# Shaping a minibinder against prefoldin subunit alpha

The starting design is a helical minibinder of 83 residues with no reliably predicted resting place on its target, prefoldin subunit alpha from Methanococcus vannielii. All structures and outcomes here are computed, so experiments might show something different.

Target sequence: MNEELQNQFMALDVYNQQVQKLQEELSNIDLMIMELVRAIESMESLKTSGEIMLPLGAGSFVKADVKNPEKIILSVGVDVLLEKDVEEVILDFKNSLDELEKTKELITTQIQKTSKEVTRIRGELEKRAAAIEKQSQTKRGHSGSN

Starting binder: MTREEHRARIAKERPSEKARELMGVVDAYFDSGDPVQGLLDLRAFLRKHVLPRRMRRLMMLKFALRNGFDLNDPRVQAALDLA

Backbone model:
Amino acid sequence: MNEELQNQFMALDVYNQQVQKLQEELSNIDLMIMELVRAIESMESLKTSGEIMLPLGAGSFVKADVKNPEKIILSVGVDVLLEKDVEEVILDFKNSLDELEKTKELITTQIQKTSKEVTRIRGELEKRAAAIEKQSQTKRGHSGSN
Amino acid sequence: MTREEHRARIAKERPSEKARELMGVVDAYFDSGDPVQGLLDLRAFLRKHVLPRRMRRLMMLKFALRNGFDLNDPRVQAALDLA
Repeated sequence: MNEELQNQFMALDVYNQQVQKLQEELSNIDLMIMELVRAIESMESLKTSGEIMLPLGAGSFVKADVKNPEKIILSVGVDVLLEKDVEEVILDFKNSLDELEKTKELITTQIQKTSKEVTRIRGELEKRAAAIEKQSQTKRGHSGSN
Repeated sequence: MTREEHRARIAKERPSEKARELMGVVDAYFDSGDPVQGLLDLRAFLRKHVLPRRMRRLMMLKFALRNGFDLNDPRVQAALDLA
């Protein structure tokens, strides 16, 4: 009885940690979405303006003229760089946004499933605790007669 | 990616070398009967070809959710944490 209650408490803790972890993943996806949106906006702006602001770090920037705005260099692996047409990169990034939104949906569904399990297990623990209390009251009522 | 989506993609296109390698990882997952080993093989592929750790972790999480992995399995958790 106590071992089974301990197992259910441990399962609750694991499920709660998993929900927290999945919520962190949603936040990470939102950051990735923001990065992709910003990159797309910059590349779209590049097509209409040859001047950009280059970040130098620590909140500083320098204005620069872009020599070849129709090509984007992508890092696609360890020390692997690829040159692609800017329109292709924009499309690839928009497709990545779609995939990130689908992933958010999967994670949200899993959070809902796990939260439902937490509610179910918590209800079982409450029923078991009530049953144990009832048994303790019955035993105390029987043992003193002679 | 489901098995049917994987098979349809192969039938439509002549995949690059990286795409063939990924398709091989997915096929080995469906053939092996050990889903956690398939997740570990995917991790090895992603470490080789996808650089940001948070992107690798996300791709592994998506794969696990799509294929009904038990996220409470300590081996699944360890694989995701070590992406």

Each variant mutates the best binder so far, the incumbent, and is compared with it.

## The middle of binder helix 4

Would Lys62His strengthen the binder's grip on the target? No, predicted binding stays roughly where it was. With either the long, charged lysine or the shorter histidine, the binder has no dependable placement, so there are no contacts to compare. Lys62 stays.

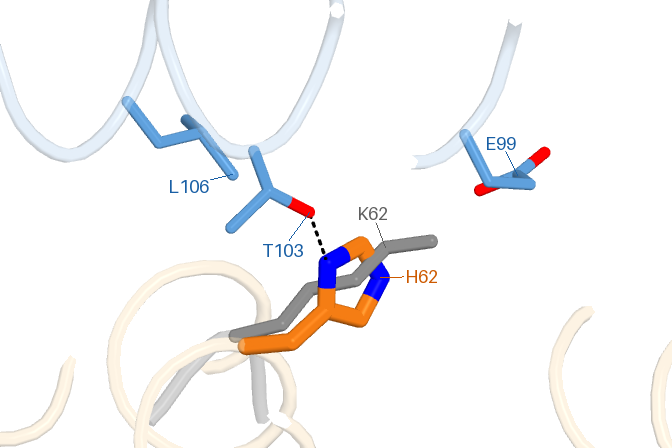
Lys62His, with the old side chain in gray, the new one in orange and target Glu99, Thr103 and Leu106 in blue. These views use one predicted model apiece and draw its polar contacts as dashes; only those that persist from model to model count as bonds in the text.

Would ordering Leu61Tyr give you a better binder? No, the prediction is for an equivalent one. Replacing a branched hydrocarbon with a larger aromatic side chain leaves the binding mode unresolved, and the starting design remains the incumbent.

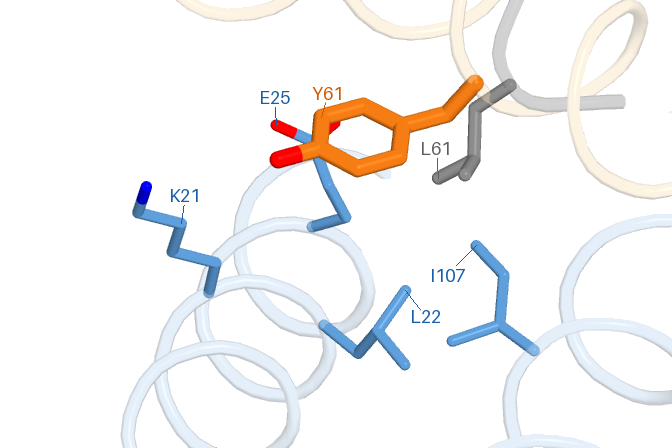
Leu61Tyr with target Lys21, Leu22, Glu25 and Ile107.

Is Arg57Tyr harmful or helpful to the complex? It is predicted to help. The previously unsettled binder now takes a defined position, with Tyr57 lying against target Glu25 and hydrogen bonding to it. Arginine might seem the natural partner for glutamate, but tyrosine offers a rigid packing surface along with a hydroxyl donor, which may suit this spot better. This variant becomes the incumbent.

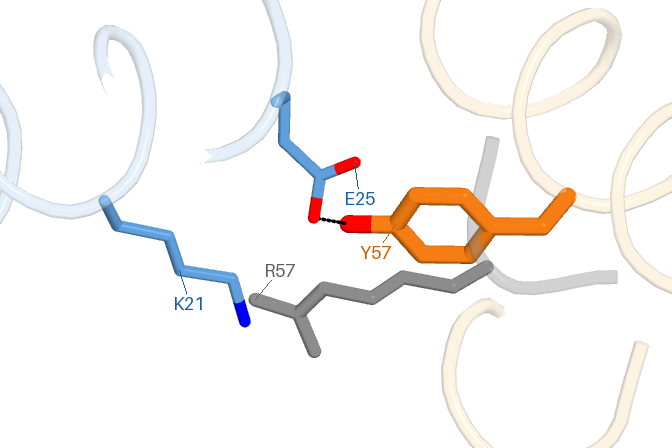
Arg57Tyr with target Lys21 and Glu25.

## The binder's loops and the target's nonpolar patch

Would Leu51Pro tighten the binder's hold? No, it weakens the modelled grip. Leu51 rests against Val76 on a target strand, whereas the proline variant cannot be placed reliably. Proline offers less nonpolar reach and restricts the backbone, either of which could disturb this loop. Leu51 stays.

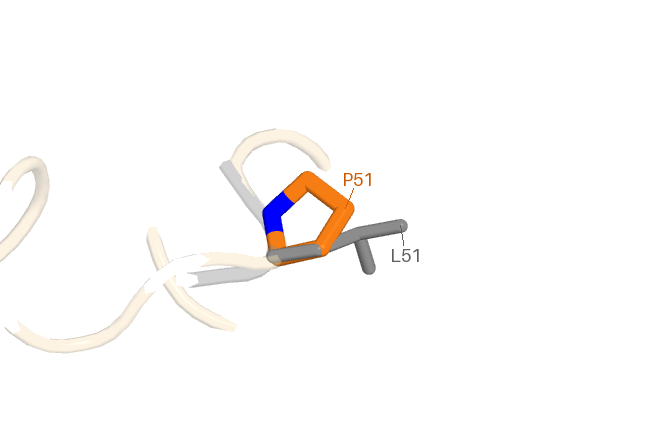
Leu51Pro, with the old binder superimposed on the new pose.

Would Arg14Lys together with Leu58Val give you a better binder? Yes, a far better one is predicted. In helix 4, Leu58 contacts target Ile29 and Met32; Val58 keeps both and adds target Leu100 and Thr103. In a binder loop, Arg14 has no lasting contact, and Lys14 only grazes target Glu99. Binder Glu13 also gains a salt bridge to target Lys102, while approaching the like-charged target Glu99.

The compact valine may let the helix seat more closely on this largely nonpolar patch, although neither mutation is tested alone. Both carry forward.

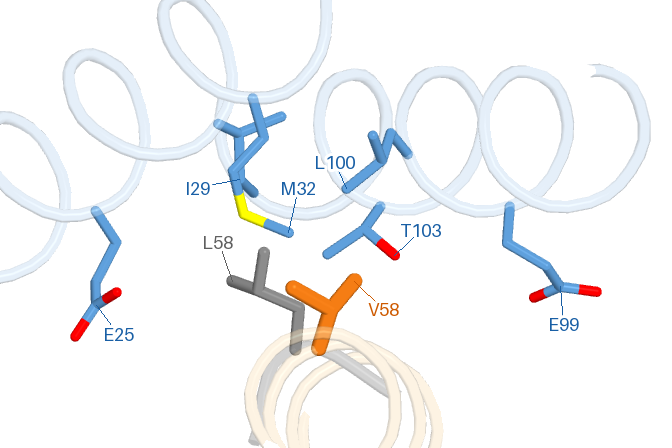
Leu58Val with target Glu25, Ile29, Met32, Glu99, Leu100 and Thr103.

Is the pairing of Glu13Met and Asn72Thr harmful or helpful? Probably harmful, though the prediction leaves some doubt. In helix 1, Met13 makes no steady contact, giving up the salt bridge to target Lys102 along with the close approach to target Glu99. Loop position 72 touches target Val14 with either side chain. The lost bridge may outweigh the relieved repulsion, but the two mutations cannot be separated. Neither is kept.

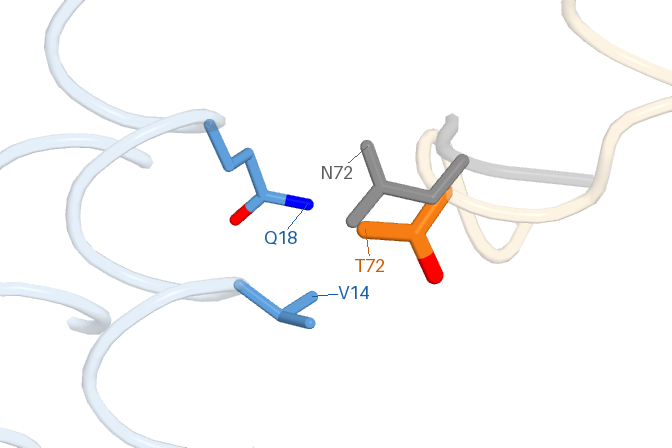
Asn72Thr with target Val14 and Gln18.

Would the loop mutations Leu51Val and Leu71Tyr strengthen the grip? No, computed binding is about the same. Leu71 only brushes target Gln18 and Leu22, while Tyr71 lies against both, reaches target Lys21 and hydrogen bonds to target Glu25. Shortening Leu51 to valine leaves it little contact with target Val76.

Elsewhere, binder Val50, Pro52 and Leu61 gain packing, but binder Glu13 loses its salt bridge and binder Arg66 leaves target Leu106. Gains and losses appear to cancel, and the incumbent stands.

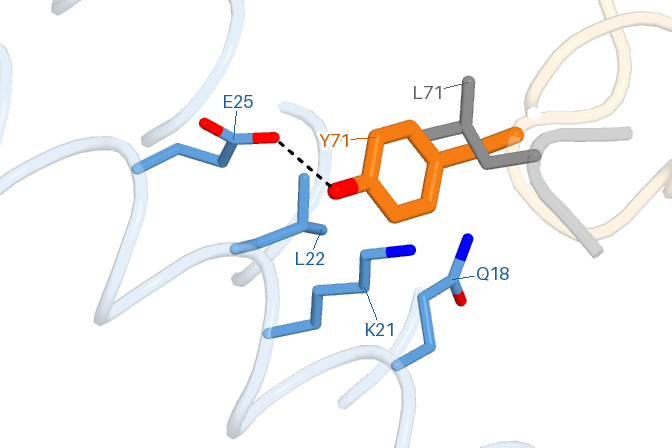
Leu71Tyr with target Gln18, Lys21, Leu22 and Glu25.

## The target-facing side of helix 4

Would ordering Leu65Tyr get you a better binder? No, the expected result is a far worse one. Leu65 nestles against target Leu106, Ile107 and Gln110, and with tyrosine the complex has no reliable arrangement. The larger ring and its polar tip probably fit this spot poorly. Leu65 stays.

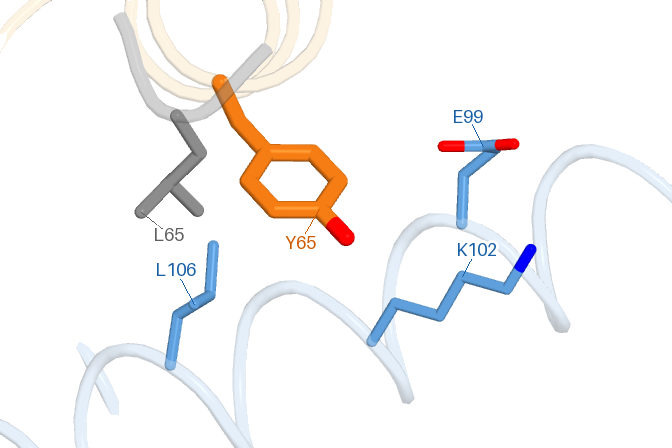
Leu65Tyr with target Glu99, Lys102 and Leu106, the old binder overlaid on the new pose.

Do Tyr57Asn and Lys62Gln together harm or help the complex? They are predicted to harm it greatly. In the incumbent, Tyr57 engages target Glu25, while Lys62 forms a salt bridge with target Glu99 and leans on target Thr103 and Leu106. The variant has no clear binding mode. Asparagine lacks tyrosine's ring and reach, and glutamine lacks lysine's charge, so either or both could be responsible. The pair is dropped.

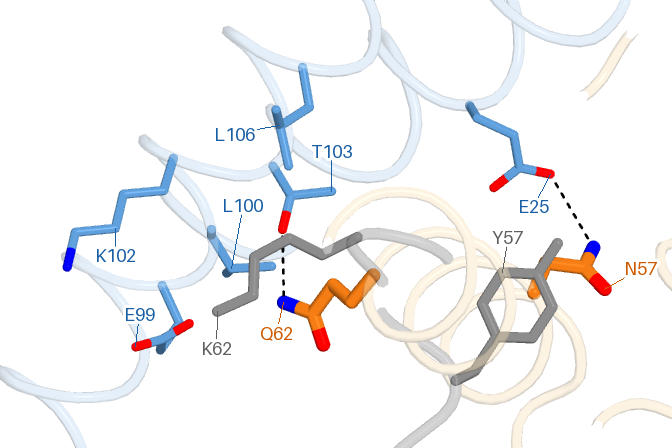
Tyr57Asn and Lys62Gln with target Glu25, Glu99, Leu100, Lys102, Thr103 and Leu106.

Would Tyr57Asn with Arg66Asp give a firmer hold? No, the predicted hold is far weaker. The incumbent has Tyr57 on target Glu25 and Arg66 against target Leu106, but this variant finds no dependable position and is set aside. Two large setbacks sharing Tyr57Asn suggest that the tyrosine matters, although Asp66 may contribute here.

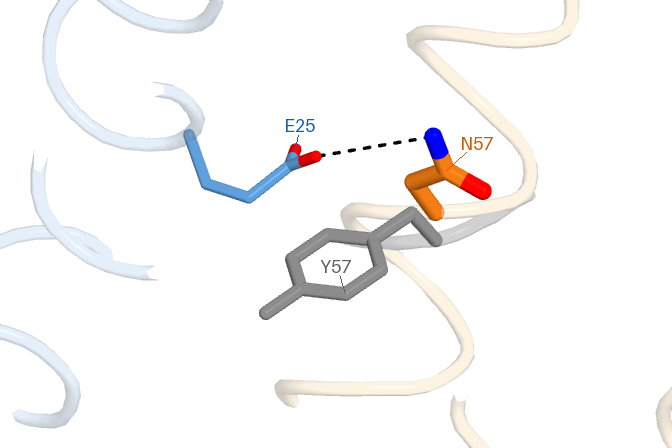
Tyr57Asn with target Glu25, the old binder superimposed on the new pose.

Would choosing Met59His give you a better binder? No, it is modelled as a worse one. Met59 skims target Glu99, and His59 meets it more fully. Binder Pro52, Arg53 and Arg56 also gain contacts with target Val76. However, binder Met55 leaves target Leu100, and binder Glu13 loses its bridge to target Lys102. The lost contacts may be worth more than the new ones. Met59 stays.

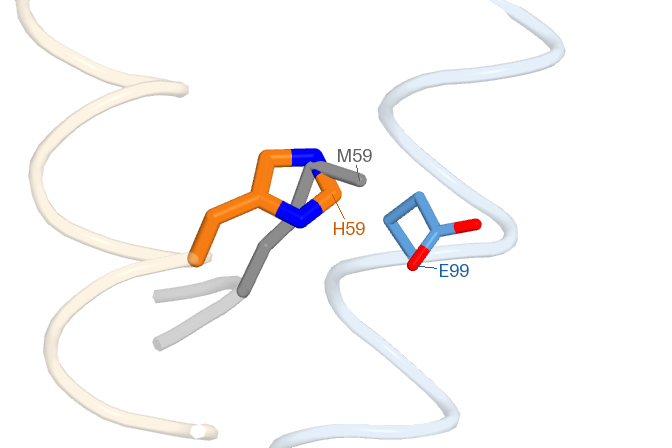
Met59His with target Glu99.

Is Leu65Tyr combined with Asn72Met harmful or helpful? Very harmful, according to the prediction. In the incumbent, Leu65 sits against target Leu106, Ile107 and Gln110, and Asn72 touches target Val14; the variant's placement is uncertain. Leu65Tyr alone already causes a large drop, so this says little about methionine at position 72. Neither mutation carries forward.

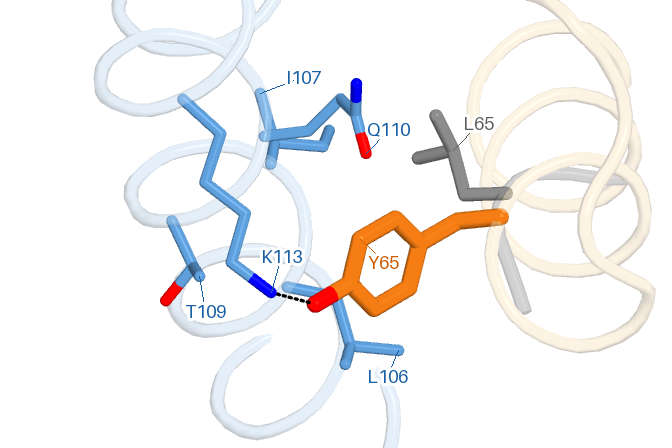
Leu65Tyr with target Leu106, Ile107, Thr109, Gln110 and Lys113.

## The charged residues along helix 4

Would Arg66Glu strengthen the binder's grip? Yes, it strengthens predicted binding. Both side chains lie against target Leu106, and binder Lys62 now gains packing with target Lys102. Reversing a positive charge near these lysines may ease repulsion. Glu66 forms no salt bridge with the target, however, so the contacts explain the gain only in part. This variant becomes the incumbent.

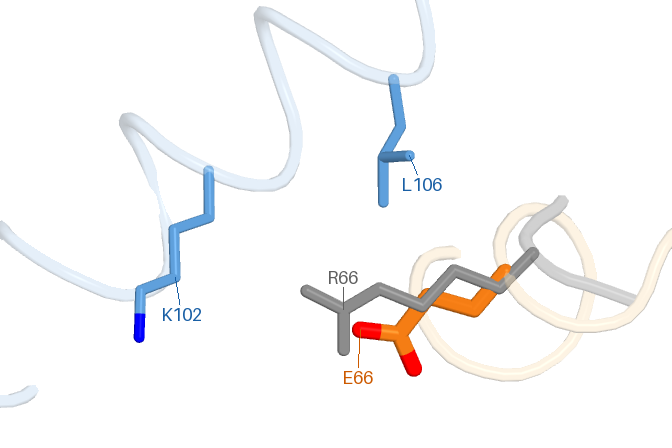
Arg66Glu with target Lys102 and Leu106.

Would ordering Lys62Arg improve on the binder you have now? No, a worse binder is predicted. Arginine keeps lysine's salt bridge to target Glu99 and its packing with target Lys102 and Thr103, but brings its positive charge close to that of Lys102. Binder Glu13, Met59 and Gln77 lose their respective contacts with target Lys102, Glu99 and Lys21. Arginine's broader charged tip may introduce enough repulsion to disturb the fit. Lys62 stays.

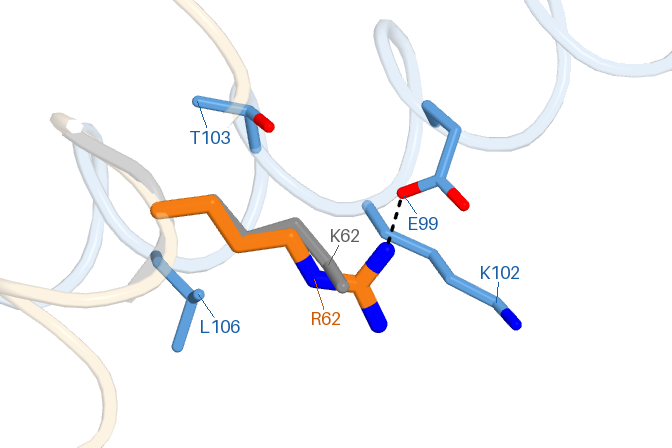
Lys62Arg with target Glu99, Lys102, Thr103 and Leu106.

Are Arg54Trp and Val58Asn together harmful or helpful? They are strongly harmful to the modelled complex. Arg54 contacts target Met32 and forms a salt bridge with target Glu35. Trp54 keeps the former and reaches target Leu36, Phe93 and Ser96, but loses the bridge. Of Val58's target partners, Asn58 retains only Leu100.

The binder shifts: its Met55 trades target Met32 and Ser96 for Phe93, its Pro52 and Arg56 meet target Val76, and its Glu13 loses the salt bridge. A polar amide on a nonpolar patch is a plausible cause, as is the bulky, uncharged tryptophan. Neither is kept.

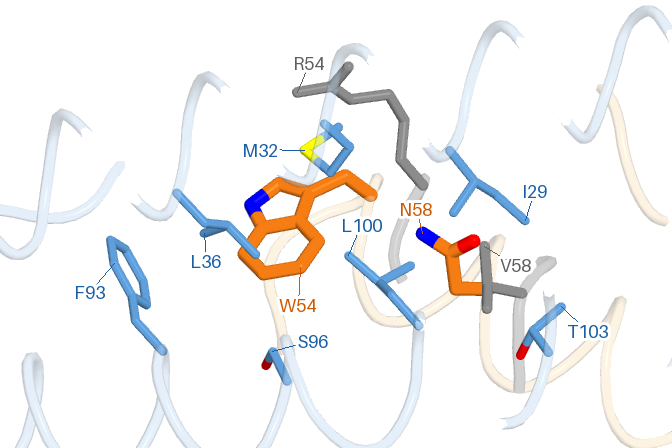
Arg54Trp and Val58Asn with target Ile29, Met32, Leu36, Phe93, Ser96, Leu100 and Thr103.

## The whole interface

The best design overall carries Arg14Lys, Arg57Tyr, Leu58Val and Arg66Glu. It is predicted to bind far better than the start, through a confidently modelled interface.

Final binder: MTREEHRARIAKEKPSEKARELMGVVDAYFDSGDPVQGLLDLRAFLRKHVLPRRMRYVMMLKFALENGFDLNDPRVQAALDLA

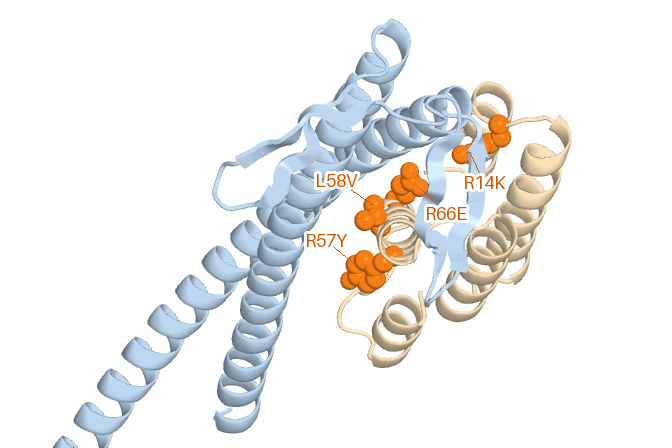
The final complex, with the target in pale blue, the binder in pale orange and side chains that differ from the start as orange spheres.

The predictions favor an interface carried by binder helix 4. At its center are a tyrosine at 57 for target Glu25, a compact nonpolar valine at 58 for target Ile29, Met32, Leu100 and Thr103, and a leucine at 65 for target Leu106, Ile107 and Gln110. Binder Met55 and Leu61 extend this packing. Around it, the favored design pairs binder Arg54, Lys62 and Glu13 with target Glu35, Glu99 and Lys102 respectively, and glutamate outperforms arginine at binder position 66.

The single mutations argue against proline at binder position 51, histidine at 59, arginine at 62 and tyrosine at 65. The paired ones suggest, less directly, avoiding asparagine at 57 or 58 and tryptophan at 54. Overall, the predictions favor preserving the helix's close fit and its surrounding salt bridges over adding contacts at their expense.